The target is a STAS/SEC14 domain-containing protein from Flavobacteriaceae. The site considered here is a stretch of helix with an adjoining strand and loops, and the binder is an antibody Fv.

Target sequence: MSFTSKTIDLGFIVMELTEHCVTATVKEGVLIELEHIAALHEVFAEYYSERSFGYIDNRINQYAINLNPELYNTRYAKMVGIAIVCYTYNCIKNANFEKTFYNWPFGVFKDLDEAKSWIEKLIAEEK

Starting binder: VH: QITLKESGPTLVKPTQTLTLTCTFSGFSISDPNVDVSWIRQPPGKALEWLALIDDDDFTSNNPSLKSRLTVTKDTSKNQVVLTMTNMDPVDTATYYCARINTPYGFDYWGQGTLVTVSS VL: DIQMTQSPSSLSTSVGDRVTITCRASQGVGKYLAWYQQKPGKAPKLLIYEASSLQSGVASRFSGSGSGTDFTFTISSLQPEDVATYFCQQSFGLTLTFGQGTKLEIK

Backbone model:
């Protein structure tokens, strides 16, 4: 029985849910806070309680994250890693800086296919 | 004192592979926020950015040339290397390496090396 | 790719005159725009970064303004040593692009 792709819009973020990937696009001008992370975890609990997945932050839009270590140290147990997909040079540099705050697998990529392949590797390594 | 110097052949035949080396003095290519690009300029024409490699080994290539370009670092020699395959006379240009303090601008440039592609 | 279009392509003016060069991006680049001076046989020299910030060691007669798609470079009072070609360059995208250049001469 295959996982059916779903699209969820929480107002501040649009997420495409697949069997092993959540591909998310934060909307333009948003400031991400702990309450936003909590909302994401509720979606993960509904759809990924029994399966491992990777989170892809598809950074098409300009948005900001409150650089609070708690935001970066909060982990959902079934999430194997975070992949950042960047389309601007500034995004690459910012994502690599954010990586220094994160204690779990964190990858920075320039396209979605690379990010998805990286996530598949992390899931395979879990066994 | 920060300097960059391009080295490599000045004459290349069509279809050959060009290899250029940029050697840095006065700082390390391992230093944080040290990114390097290769840029070329055909005689009398505009500057054309070719490729970049950053301090985290991220690379970006000019999409019109990306299948022909490879950029690598040799941190032990403090060097960045450009390889460009299948050279053609239209590739005749002065080739520069330059340091960028991302995302602001190229603050240090090499003197450039003219590469002529001719039979 | 983000295309950068400079105007004018060439300019001839007198010492002491105000010089204005424009640069237009095909899509928004925020403030991630730099201006360079290039003299014959030499590598480009960075004058302005982040649209309006003067690089260290650059004369105060040089200035830049703008954001998004439309940018302006100004020499407040042209000096003989300012004869050169001037380029704009964006660093917003994953691929960096230069304008085609503006050749500045003294008449």
């Amino acid at each position: 029985m295959s996982f059916t792709s779903k699209t969820i819009d929480l107002g501040f973020i649009v997420m495409e849910l697949t069997e092993h990937c959540v591909t998310a696009t934060v909307k333009e001008g948003v400031l991400i806070e702990l309450e936003h992370i909590a909302a994401l975890h509720e979606v993960f609990a509904e759809y990924y309680s029994e399966r491992s997945f990777g989170y892809i932050d598809n950074r098409i839009n300009q948005y900001a994250i409150n650089l609070n270590p708690e935001l970066y140290n909060t982990r959902y147990a079934k999430m194997v890693g975070i992949a950042i997909v960047c389309y601007t040079y500034n995004c690459i540099k910012n994502a690599n800086f954010e990586k220094t705050f994160y204690n779990w697998p964190f990858g920075v990529f320039k396209d979605l296919d690379e990010a998805k392949s990286w996530i598949e590797k992390l899931i395979a390594e879990e066994k | 004192q920060i300097t960059l110097k391009e080295s490599g052949p000045t004459l290349v035949k069509p279809t050959q592979t060009l290899t250029l080396t940029c050697t840095f003095s006065g700082f390390s290519i391992s230093d944080p926020n040290v990114d390097v690009s290769w840029i070329r300029q055909p005689p009398g024409k505009a500057l054309e950015w070719l490729a970049l490699i950053d301090d985290d080994d991220f690379t970006s290539n000019n999409p019109s040339l990306k299948s022909r370009l490879t950029v690598t670092k040799d941190t032990s020699k403090n060097q960045v290397v450009l390889t460009m395959t299948n050279m053609d006379p239209v590739d005749t240009a002065t080739y520069y390496c330059a340091r960028i303090n991302t995302p602001y601008g190229f603050d240090y440039w090499g003197q450039g090396t003219l590469v002529t592609v001719s039979s | 790719d983000i295309q950068m279009t400079q105007s004018p392509s060439s300019l001839s003016t007198s010492v002491g005159d105000r010089v204005t060069i424009t640069c237009r991006a095909s899509q928004g680049v925020g403030k991630y725009l730099a201006w360079y001076q290039q003299k014959p046989g030499k590598a480009p020299k960075l004058l302005i970064y982040e649209a309006s910030s003067l690089q260290s060691g650059v004369a105060s007669r040089f200035s830049g303004s703008g954001s998004g798609t439309d940018f302006t470079f100004t020499i407040s009072s042209l000096q003989p040593e300012d004869v050169a070609t001037y380029f704009c360059q964006q660093s917003f995208g994953l691929t960096l692009t230069f304008g085609q250049g503006t050749k500045l001469e003294i008449k």

Numbering runs sequentially along each chain, with no antibody scheme applied. On the target, Y89, N90, I92, K93 and N96 are helical, C86 lies in a strand, and Y87, T88 and K110 lie in loops. All structures and outcomes here are computed predictions, not measurements. Each variant is compared with the reference, meaning the best design so far.

How would you categorise light-chain F92→T: affinity-enhancing, affinity-reducing or affinity-neutral?

Prediction: Affinity-reducing. An aromatic ring in CDR-L3 gives way to a small polar side chain. Neither design can be placed reliably on the target, so contacts cannot explain the loss. The starting binder remains the reference.

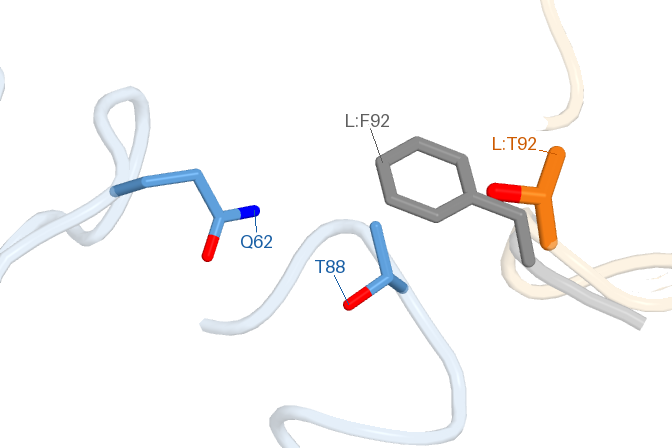
Light-chain F92→T, with the old side chain in gray, the new one in orange, and target Q62 and T88 in blue. Here and below, any dashes link polar atoms that lie close in one sampled model; the description keeps to bonds found in a majority of the models.

If the reference acquires light-chain L94→H, in which direction does binding move?

Prediction: Downward, most likely. The swap makes this CDR-L3 side chain more polar, but the binding geometry is uncertain before and after, so no particular contact can be blamed. Leucine stays.

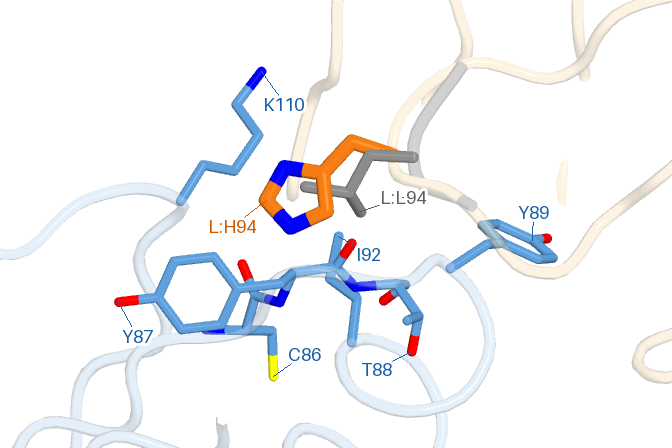
Light-chain L94→H beside target C86, Y87, T88, Y89, I92 and K110.

What does light-chain L96→W do to affinity for the target?

Prediction: It raises it greatly. The complex now has a well-defined pose, with the CDR-L3 tryptophan resting against target Y89. Its broad ring plausibly gives the tyrosine a surface that leucine cannot supply. This variant becomes the reference.

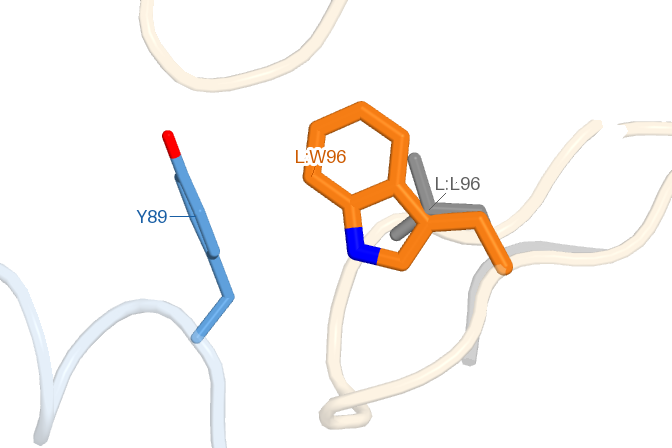
Light-chain L96→W beside target Y89.

Does heavy-chain D56→S make this antibody a weaker binder?

Prediction: Not weaker; stronger, in fact. Both side chains at this CDR-H2 position lie against target N96, so contacts alone do not explain the gain. Shedding a negative charge next to heavy-chain D54 and D55 may ease repulsion or lower the cost of displacing water. The swap is carried forward.

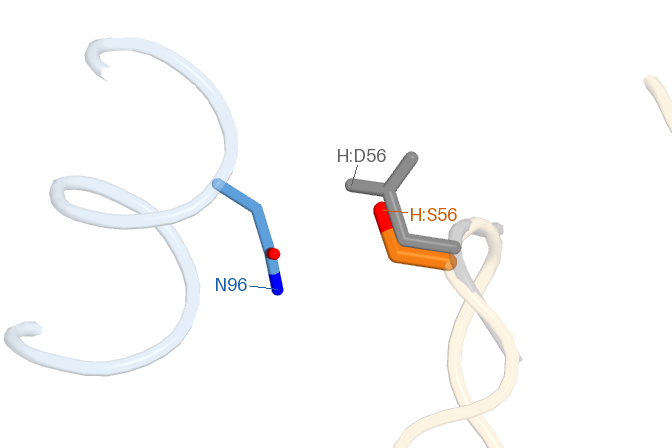
Heavy-chain D56→S beside target N96.

Would heavy-chain N101→G be considered an affinity-maturing change?

Prediction: Yes, it matures affinity. Neither residue at this CDR-H3 position touches the target consistently, but nearby heavy-chain Y104 gains packing against target N90 and K93. The benefit seems indirect: glycine, small and flexible, may let the loop seat its tyrosine better. The swap joins the reference.

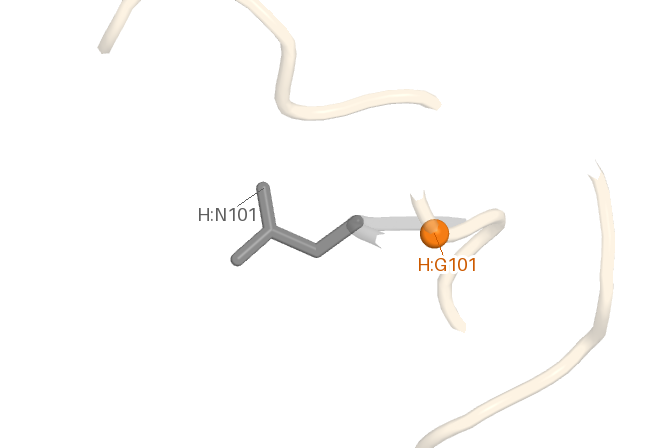
Heavy-chain N101→G, with no target residue near enough to be drawn.

Would one anticipate the light-chain W96→L variant to bind less well than the reference?

Prediction: Yes, much weaker binding is anticipated. Leucine only grazes target Y89, and light-chain G93 loses its backbone hydrogen bond to that residue. Heavy-chain I100 now meets the tyrosine, apparently without making up the difference. This reversal supports the value of the large ring, and tryptophan stays.

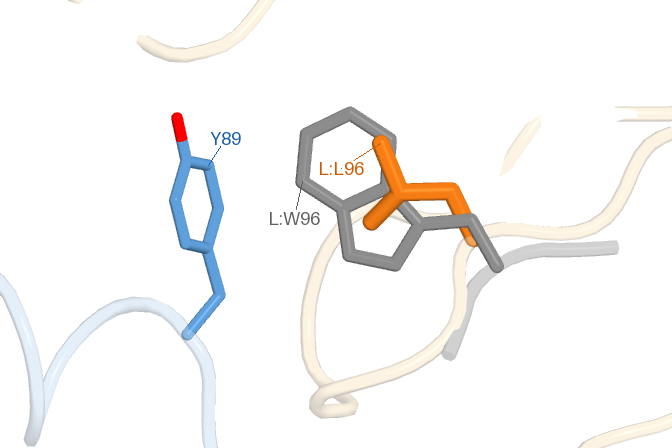
Light-chain W96→L beside target Y89.

Is heavy-chain D54→T affinity-enhancing, affinity-reducing or affinity-neutral?

Prediction: Roughly affinity-neutral. This CDR-H2 position trades a salt bridge with target K93 for packing against target Y89. Heavy-chain D35 also gains packing with that lysine, and heavy-chain I100 with that tyrosine. These contacts may offset the lost bridge, especially as other aspartates remain around the lysine. The reference is unchanged.

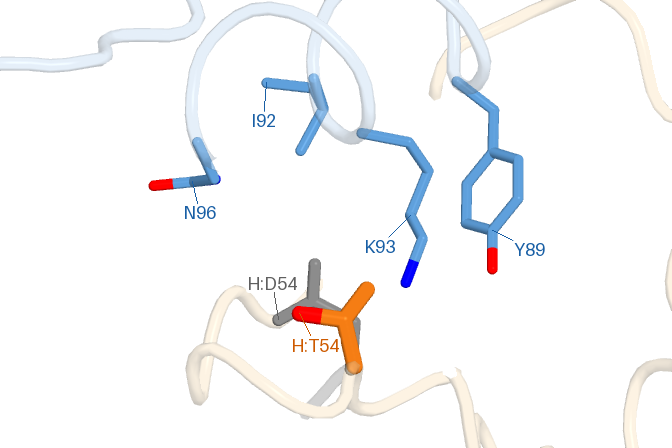
Heavy-chain D54→T beside target Y89, I92, K93 and N96.

Suppose the reference acquires light-chain F92→I. Which way does binding move?

Prediction: Downward, most likely. Like phenylalanine, isoleucine sits against target T88 and makes a backbone-to-backbone hydrogen bond with target Y89. The contacts leave the loss unexplained, though a flat ring may fit here better than a branched side chain. Phenylalanine stays.

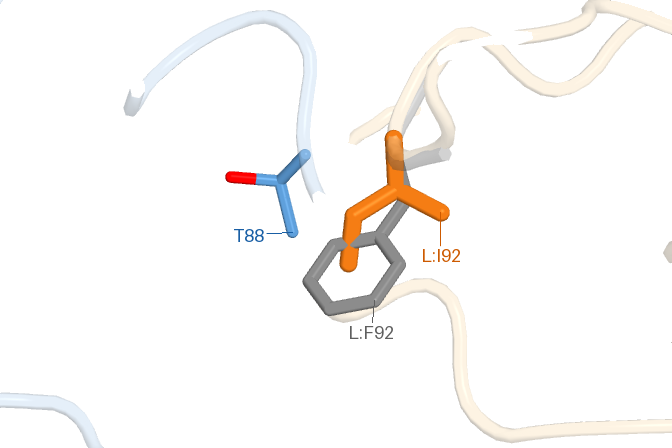
Light-chain F92→I beside target T88.

What does light-chain L94→H do to the affinity of the present reference?

Prediction: It reduces it sharply. Leucine nestles among target Y87, T88, I92 and K110, whereas histidine keeps only Y87 and K110. Heavy-chain Y104 also loses its packing with target K93. A flat, polar ring probably fills this patch less well than a branched hydrocarbon. The swap is set aside.

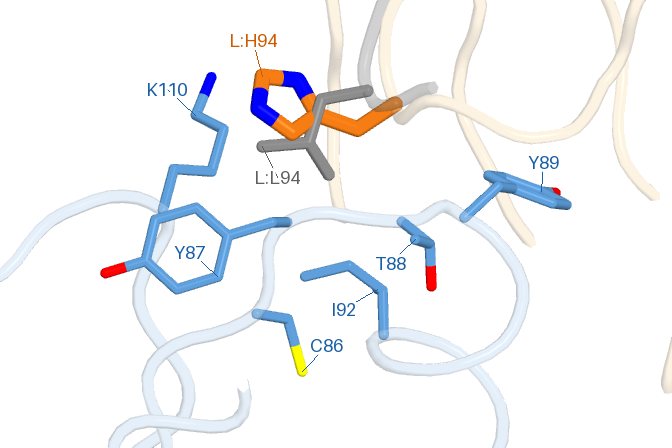
Light-chain L94→H with target C86, Y87, T88, Y89, I92 and K110.

Can you tell whether light-chain F92→H makes a weaker binder?

Prediction: Not weaker, just about equivalent. Histidine preserves both the packing with target T88 and the backbone hydrogen bond to target Y89. Since it holds up where threonine and isoleucine do not, ring shape may matter more here than hydrophobicity. The reference keeps phenylalanine.

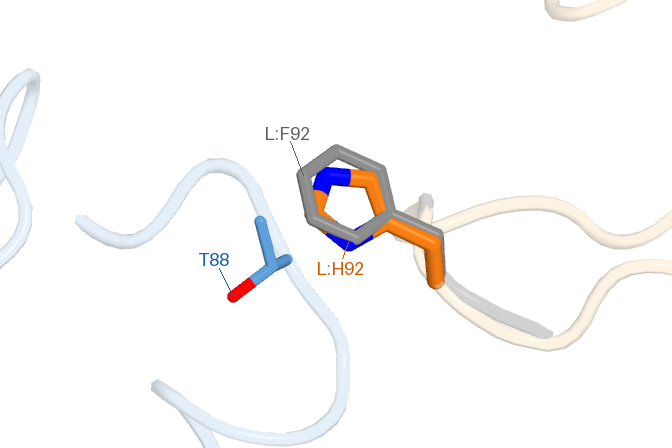
Light-chain F92→H beside target T88.

Would heavy-chain D35→Y count as an affinity-maturing change?

Prediction: No, it erodes affinity severely. This CDR-H1 aspartate makes a hydrogen bond to target Y89 and a salt bridge with target K93, while tyrosine merely leans on the lysine. Heavy-chain D54 picks up a hydrogen bond to target Y89, but heavy-chain L52 loses its packing there. Target N90 also loses packing from heavy-chain Y104 and its hydrogen bond with light-chain Y32. Lost charge and added bulk probably both contribute. Aspartate stays.

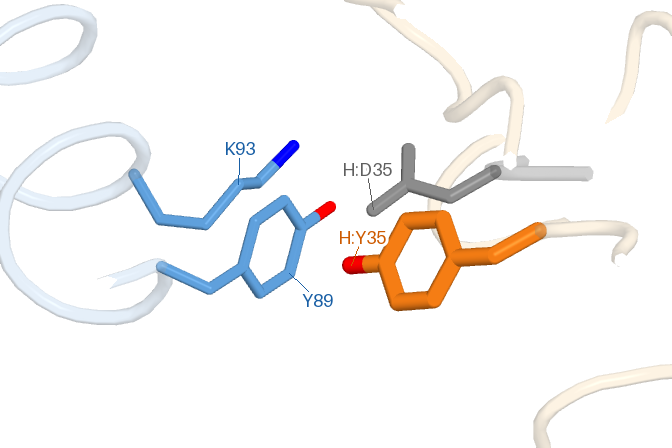
Heavy-chain D35→Y beside target Y89 and K93.

Should one expect the light-chain F92→L variant to bind less well than the reference?

Prediction: Yes, weaker binding is expected. Leucine keeps the contact with target T88 and the backbone bond to target Y89, but light-chain Y32 loses its hydrogen bond to target N90. An aromatic ring may help organise the surrounding interface, which would fit histidine being the only tolerated replacement tried. The swap is not kept.

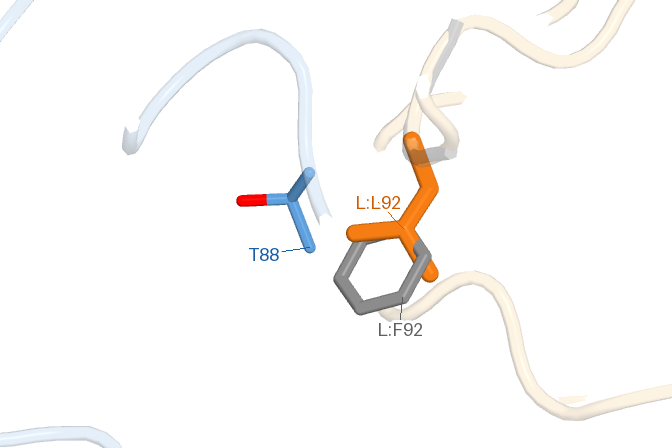
Light-chain F92→L beside target T88.

Where does light-chain G93→S belong: affinity-enhancing, affinity-reducing or affinity-neutral?

Prediction: Approximately affinity-neutral. This CDR-L3 glycine hydrogen-bonds to the backbone of target Y89, whereas serine only brushes target Y87, T88 and Y89. The contacts do not make clear why losing the bond costs so little. Glycine remains in the reference.

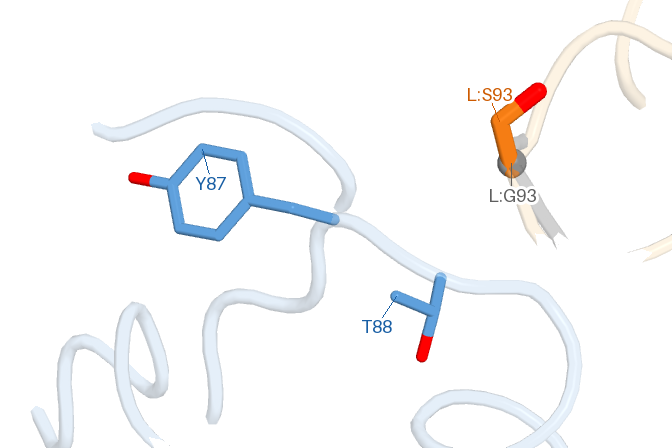
Light-chain G93→S beside target Y87 and T88.

If the reference takes on light-chain L94→G, where does binding go?

Prediction: Far downward, most likely. Leucine's packing with target Y87, T88, I92 and K110 dwindles to a glancing contact with T88. Heavy-chain S56 parts from target N96, and heavy-chain T59 and Y104 lose their hydrogen bonds to target K110 and N90, respectively. Heavy-chain D35 and I100 gain packing with target Y89, and light-chain S91 gains a backbone hydrogen bond to target N90. Such widespread rearrangement suggests that leucine anchors the pose. It is retained.

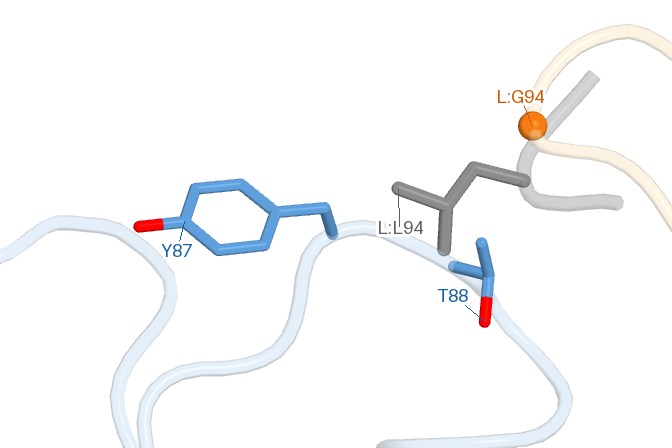
Light-chain L94→G beside target Y87 and T88, with the old binder laid onto the new pose.

What effect does heavy-chain S56→Y have on affinity?

Prediction: It leaves it essentially alone. Tyrosine keeps the contact with target N96 and also reaches target T100, so touching more of the target need not help. Serine and tyrosine faring alike fits the idea that aspartate's charge is the drawback here. Serine stays.

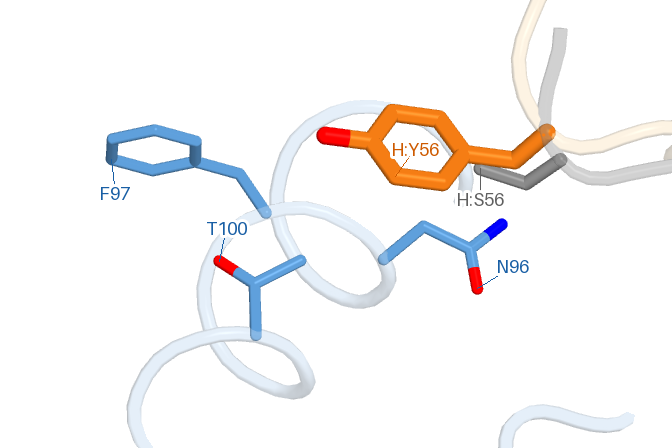
Heavy-chain S56→Y beside target N96, F97 and T100.

The best design overall combines light-chain L96→W with heavy-chain D56→S and N101→G. It is predicted to bind far better than the starting binder, and its interface is modelled with confidence.

Final binder: VH: QITLKESGPTLVKPTQTLTLTCTFSGFSISDPNVDVSWIRQPPGKALEWLALIDDSDFTSNNPSLKSRLTVTKDTSKNQVVLTMTNMDPVDTATYYCARIGTPYGFDYWGQGTLVTVSS VL: DIQMTQSPSSLSTSVGDRVTITCRASQGVGKYLAWYQQKPGKAPKLLIYEASSLQSGVASRFSGSGSGTDFTFTISSLQPEDVATYFCQQSFGLTWTFGQGTKLEIK

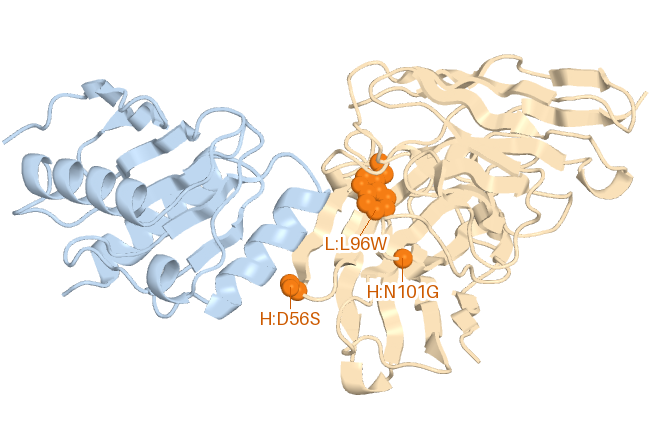
The whole final complex, with the target in pale blue, the binder in pale orange and the side chains that differ from the start as orange spheres.

For this target, the predictions favor a CDR-L3 that fits closely around target Y89 and its neighbours. That means a large aromatic at light-chain 96, a hydrophobic leucine at light-chain 94 among target Y87, T88, I92 and K110, and a flat ring, phenylalanine or histidine, at light-chain 92 against target T88.

On the heavy chain, they favor a small acidic residue at position 35 to engage target Y89 and K93, an uncharged one at 56, and glycine at 101, which seems to help heavy-chain Y104 settle onto the target helix. Threonine at heavy-chain 54 and serine at light-chain 93 are each tolerated. The changes to avoid most, given their large predicted cost, are shrinking light-chain W96 to leucine, replacing light-chain L94 with histidine or glycine, and putting a bulky tyrosine in place of heavy-chain D35.